Editing a minibinder against a superoxide dismutase family protein

The target was a superoxide dismutase family protein from Alphaproteobacteria.

Target sequence: MILRISLAAAAAALLVSQPAAAQQGGAAEALVAKAAMKDADGKDHGTVTLTQTPSGVLVHAELTGLTPGPHGFHFHAVGECTPPFQSAGGHYNPDEAKHGFVSEDGPHAGDMPNIFADGSGNATADVLTAFVSLDENDENSLFDEDGTAIMVHSGPDDYRTDPAGGSGNRMLCGLVE

Starting binder sequence: QGLTLEQLREYAAAEKKRVPDIDIDRDPKGDTYTFAYGDRIVFELVRNPITGRFMFVVTPYQKRQ

The two are predicted to dock like this:
């Protein structure tokens, strides 16, 4: 009975199915951000676009040049993308949680499901996450004093192992701006 | 925008192999795929009724009731 209609499923369907209605609020500016995703050589691999909604932040990724398979995909606590990207700090984690969706003390607010690259190295994903905000007045804002980076890792996040799910090297980085 | 059903099935199979503790439940209509750890929902893949493609929905702790 109770699982027949998931609140998250209904909210996500309504948000995606009514983009024009949400934007018709007339001049009320939707909070948006964008990250140009670059590798350590500065080569462009696509974009991540962020849109504030009443149900969370909609993360739209369109990426290329990835090795096929799953890749860790996270917000990082510092808006710096100096190769090889240690400058971005750890995962965005204002609540001092542990890493991972299958951790009893997790996840980090910056944790997201793995992004999956197809056989040609292309990854497209939409993620609605309620763990973060684009409103700088919110405690979980991605626009904090240090800024925020978005990161694609070389390997998959195991959703369990602190601090980064064993996801390997930092492959792509983009400033959330 | 989002995953096709074929891409979702490949994603789910790969993640189940890597993280066997995750249970993946499908609603009867196939509109929602729920990834759960024990008694909590960790994230879901939800079909956009207009495009037919699936998006991830990630919310703070929800109990699987």
């Amino acid at each position: 009975m109770i699982l027949r209609i998931s609140l998250a499923a209904a909210a996500a369907a309504l948000l995606v199915s009514q983009p024009a209605a949400a934007q018709q609020g007339g001049a009320a500016e939707a909070l948006v951000a964008k990250a140009a995703m670059k590798d350590a050589d500065g080569k462009d691999h696509g974009t991540v676009t962020l849109t504030q909604t009443p149900s969370g932040v909609l993360v739209h990724a369109e990426l290329t040049g990835l090795t096929p398979g799953p890749h860790g995909f996270h917000f990082h606590a510092v808006g710096e993308c100096t190769p090889p990207f240690q400058s971005a700090g750890g995962h965005y984690n204002p609540d001092e949680a542990k890493h991972g969706f299958v951790s009893e003390d997790g996840p980090h607010a910056g944790d997201m499901p793995n992004i999956f690259a197809d056989g040609s190295g292309n990854a497209t994903a939409d993620v609605l996450t309620a763990f973060v905000s684009l409103d700088e007045n919110d405690e979980n804002s991605l626009f904090d004093e240090d800024g925020t980076a978005i990161m694609v890792h070389s390997g998959p996040d195991d959703y369990r192992t602190d601090p980064a799910g064993g996801s390997g090297n930092r492959m792509l980085c983009g400033l959330v701006e | 925008q989002g995953l096709t059903l074929e891409q979702l099935r490949e994603y789910a199979a790969a993640e189940k192999k890597r993280v066997p503790d995750i249970d993946i439940d499908r609603d009867p209509k196939g509109d929602t795929y729920t990834f759960a750890y024990g008694d909590r929902i960790v994230f879901e893949l939800v079909r956009n009724p207009i495009t037919g493609r699936f998006m991830f929905v990630v919310t703070p702790y929800q109990k699987r009731q």

All structures and effects on binding described here were computed, and none was tested by experiment.

1. The edits R18A/I50L/F56H gave a poorer predicted binder than the starting design, which remained the template (the best design so far, on which each candidate was built). Binder H56 kept the phenylalanine's contacts with target P113 and V127, but its polar ring probably suited them less. In the binder's helix, A18 lost the arginine's hydrogen bond to the target D157 backbone.

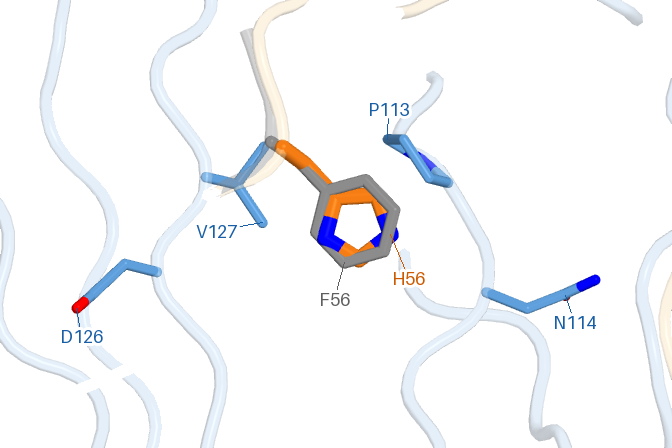
F56H near target P113 and V127, with the old side chain in gray, the new one in orange and target residues in blue. Here and below, any dashes link polar atoms that lie close in one sampled model; the text counts only contacts that most of the models share.

2. R18K/R40K/F56I scored below the template. Binder K18 lay against target P156, D157 and D158 without the former hydrogen bond, and binder K40 bonded to the backbone of target F101 instead of S103. Binder I56 preserved the existing contacts, though a branched side chain may fill that space differently from a ring.

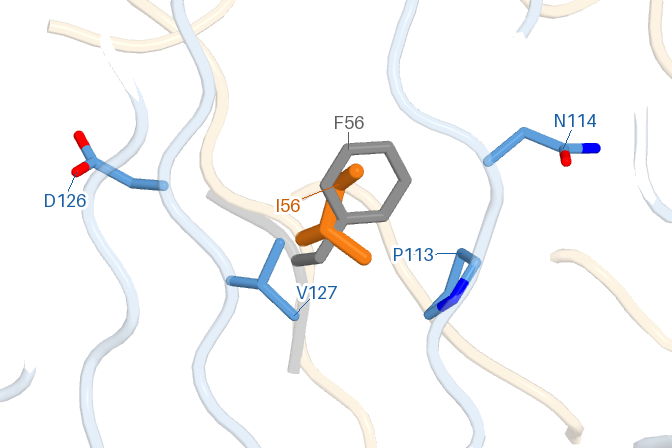
F56I beside target P113 and V127.

3. F43E/N48F/F56Y/Q65W was a far poorer predicted binder. It could not be placed reliably on the target. Binder F43 had rested against target F101, P113 and Y159, so putting a charge among these rings was a plausible cause.

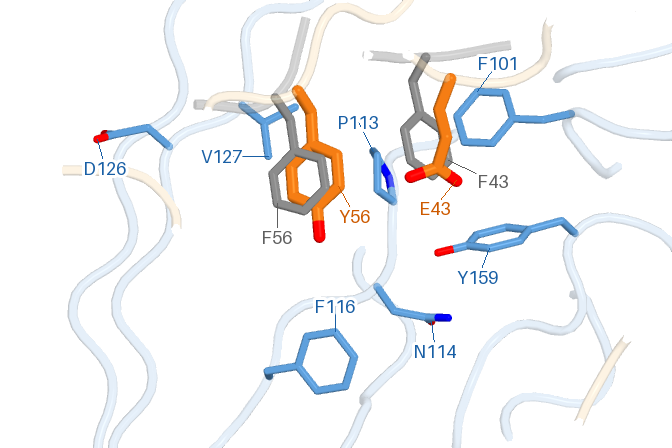
F56Y and F43E with target F101, P113, V127 and Y159.

4. With Q1E/I22W/I50L/F56W, the candidate scored far below the template. The tryptophans reached the same target residues as their predecessors, but binder E15 lost its hydrogen bonds to target N114 and Y159, and binder D21 its salt bridge to target R160. The added bulk may have disturbed these polar pairings.

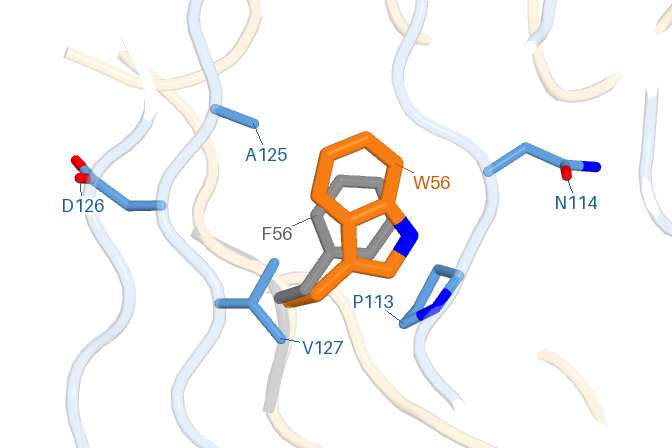
F56W near target P113, A125 and V127.

5. R18N/E44D/F56G/V58I yielded a poorer predicted binder. In the binder's fourth strand, G56 kept its backbone pairing with target D126 and L128 but had no side chain to cover target P113 and V127. Binder I58 reached additional target residues, M112 and V127, yet lost its backbone bond to target A130, and the binder shifted.

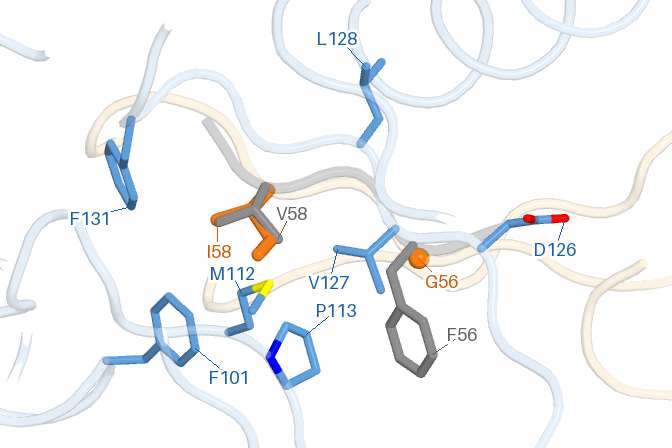
V58I and F56G with target F101, M112, P113 and V127.

6. E44D/I50E/F56H scored far below the template. Binder H56 again retained the original contacts, while binder D44 grazed target R4 and binder E50 met target V16. Polar groups beside nonpolar ones may have been costly, but the contacts did not explain so large a drop.

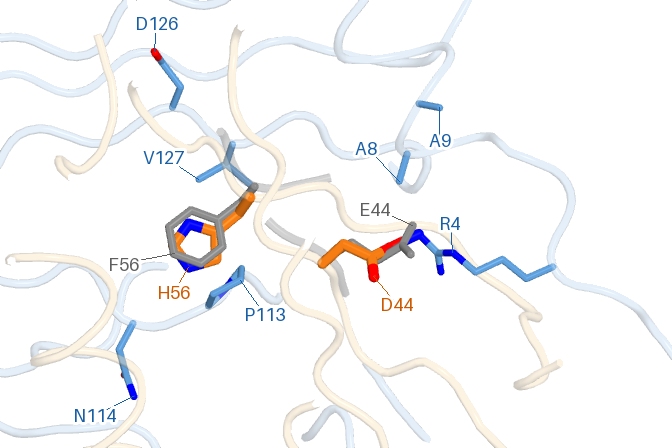
F56H and E44D with target R4, P113 and V127.

7. Q1I/V42T/F56Y/P60A made a much poorer predicted binder. No dependable model of the complex emerged. Binder V42 had touched target F101, and binder P60 target A130 and F131, so added polarity and a looser loop might have weakened that packing.

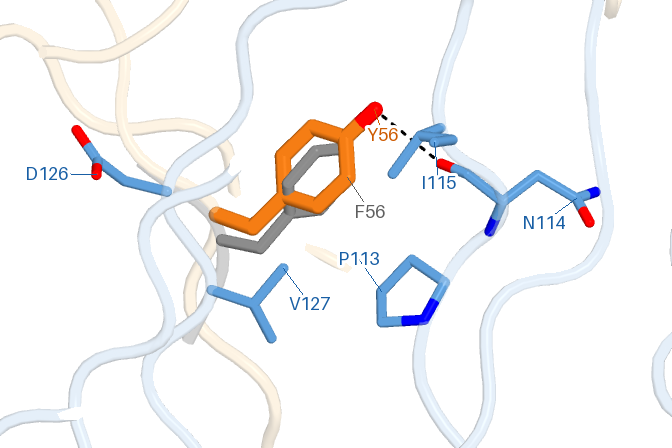
F56Y near target P113, N114 and V127.

8. The Y11F/V42A/F56M candidate scored below the template. Lacking the tyrosine hydroxyl, binder F11 lost the hydrogen bonds to target Y159 and the target N114 backbone, and it also left target F116. Binder A42 and M56 kept their partners, making position 11 the likeliest contributor.

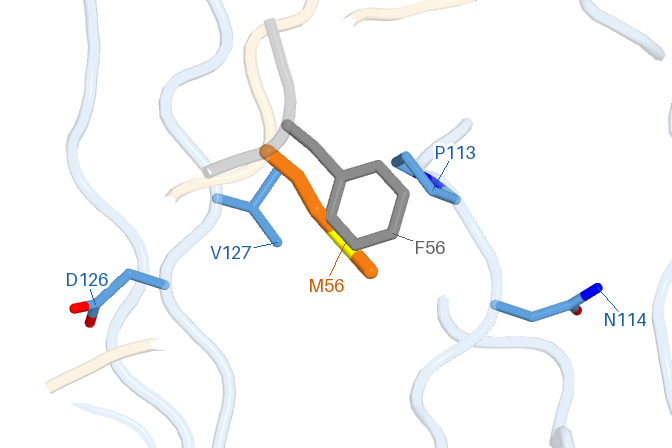
F56M beside target P113 and V127.

9. E15W/R40Y/Q62W was a far poorer predicted binder. Its position on the target was too uncertain to read contacts from. Binder E15 had hydrogen-bonded to target N114 and Y159, a role that a bulky indole would be unlikely to take over from a carboxylate.

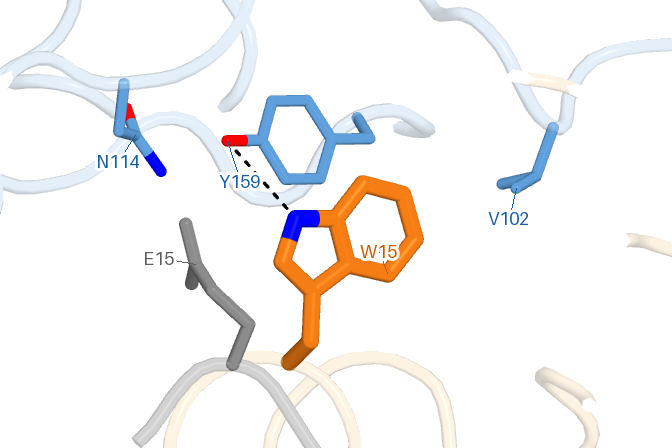
E15W with target V102, N114 and Y159.

10. Y11H/P49E/Q62Y scored well below the template. Binder H11 still touched target F116 but made neither of the tyrosine's hydrogen bonds, to target N114 and Y159, perhaps because histidine is shorter. The other edited positions had no lasting contact with the target, so suspicion again fell on position 11.

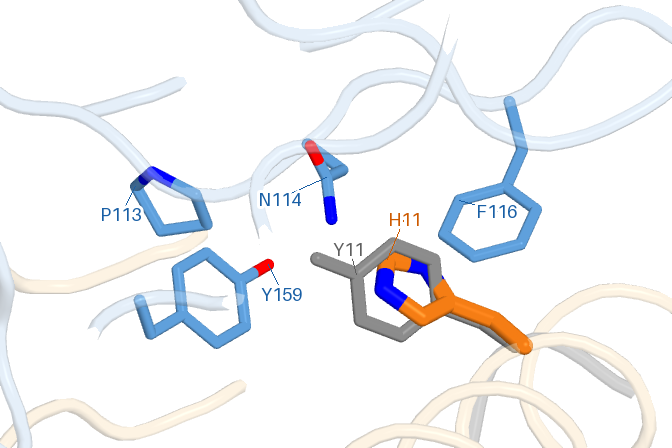
Y11H with target N114, F116 and Y159.

11. E15H/M55W/T59F produced a poorer predicted binder. Binder H15 preserved the hydrogen bonds to target N114 and Y159. However, binder W55 exchanged target L128 for A12, and binder F59 lost the contact with target A130. The binder shifted, possibly to accommodate the larger rings.

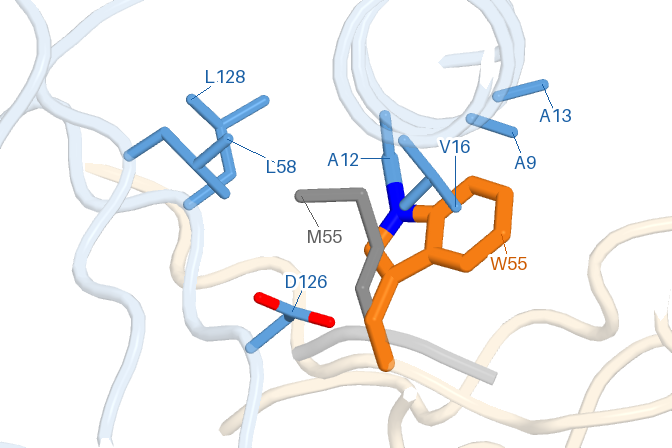
M55W near target A12, D126 and L128.

12. Carrying R18I/R40Y/E44D/F56H, the candidate scored below the template. Binder I18 settled against target P70, P156 and D158, but binder Y40 lost the bond to target S103, and binder H56 again set a polar ring on a nonpolar patch. The binder moved, and its D21 salt bridge to target R160 disappeared.

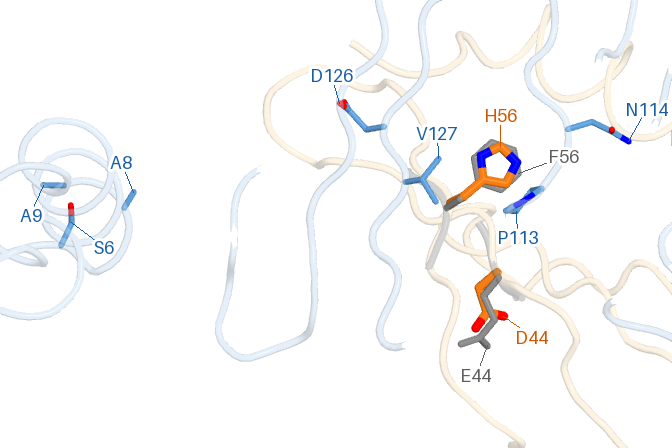
F56H and E44D with target S6, A8, P113 and V127.

13. R18F/I22L/V58G was a much poorer predicted binder. No trustworthy binding arrangement was found. Binder V58 had nestled among target F101, P113, T129 and F131; glycine removes that side chain and tends to destabilize strands, which may have contributed.

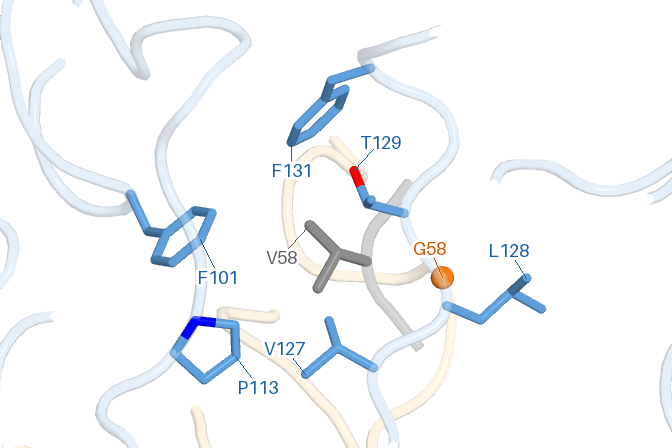
V58G among target F101, P113, T129 and F131.

14. R18I/V42L/F56Y scored above the template and replaced it, with all three edits carried forward. Binder Y56 kept the ring's packing, reached target A125 and added a hydrogen bond to the target N114 backbone. Binder L42 spanned target F101 and V102, while binder I18 traded the bond to target D157 for wider packing on target P70, P156 and D158. The binder shifted, losing its salt bridge to target R160. Both R18I and F56Y had appeared in poorer candidates, so the gain seemed to depend on the combination.

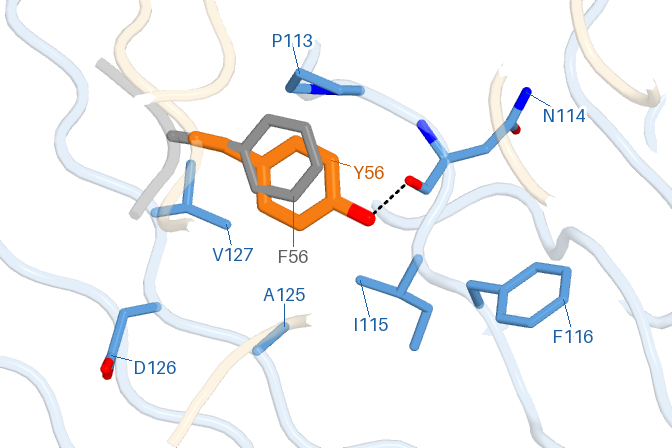
F56Y with target P113, N114, A125 and V127.

15. Q1M/D25E/R40Y/Y56H scored far below the new template. Binder H56 gave up target A125 and the hydrogen bond to target N114, consistent with a need for tyrosine's reach and hydroxyl. Binder Y40 also lost the arginine's faint contacts, so the effects could not be separated.

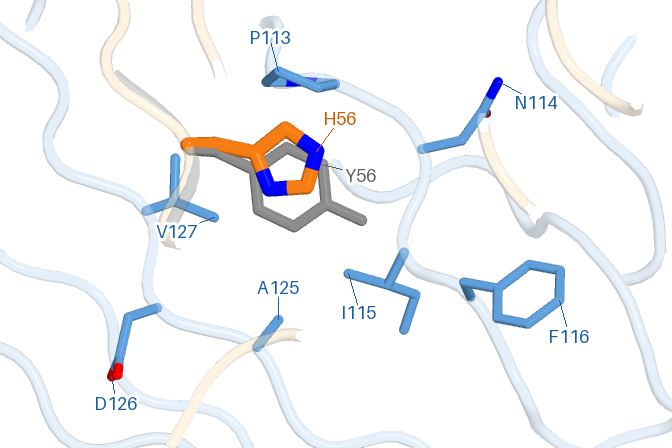
Y56H with target P113, N114, A125 and V127.

16. Y37V/E44Q/V58A/T59R was a better predicted binder and became the template. Binder A58 no longer touched target T129 or F131, but it still met target F101 and P113 and kept its backbone bonds to target L128 and A130. Binder R59 made only glancing contacts. Binder V37 stayed on target V102 and dropped the tyrosine's hydrogen bond to target R160, which regained its salt bridge with binder D21. That exchange may have helped, although no edit was tested alone.

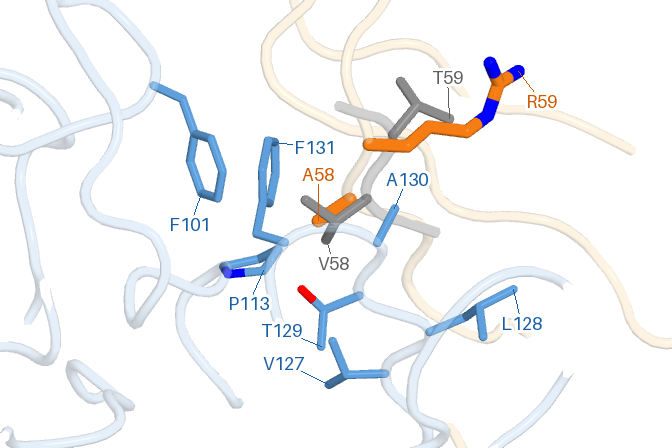
V58A and T59R with target F101, P113, A130 and F131.

The best design combined R18I/Y37V/V42L/E44Q/F56Y/V58A/T59R and was a far better predicted binder than the start.

Final binder sequence: QGLTLEQLREYAAAEKKIVPDIDIDRDPKGDTYTFAVGDRILFQLVRNPITGRFMYVARPYQKRQ

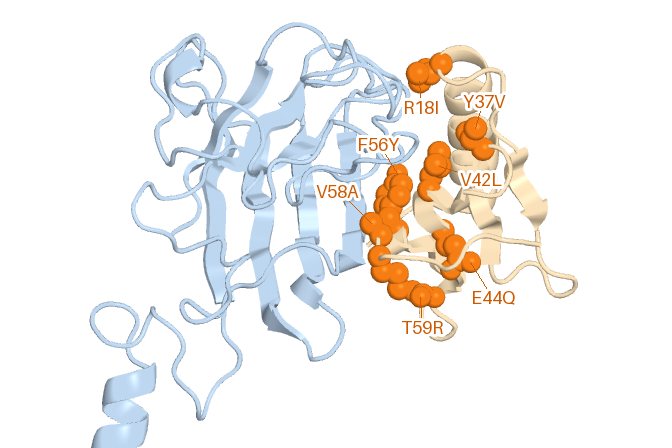
The final complex, with the target in pale blue, the binder in pale orange and side chains that differ from the start as orange spheres.

For this target, the predictions favored a binder strand whose positions 56 and 58 pair with the backbone of target D126, L128 and A130. Tyrosine at 56 offered both packing and a hydrogen bond to target N114, while a small nonpolar side chain sufficed at 58. Hydrophobic binder residues V37, L42 and F43 together covered target F101, V102 and P113. On the binder's helix, the favored set was Y11 and E15, hydrogen-bonding to target N114 and Y159, with aliphatic I18 against target P70 and P156. Nearby, an acid at binder position 21 complemented target R160.

Since edits always came in groups, the cautions are inferences. The predictions argued against removing the hydroxyl at binder position 11, placing a charge at 43, using glycine at 56 or 58, putting histidine at 56, or crowding the interface with tryptophan.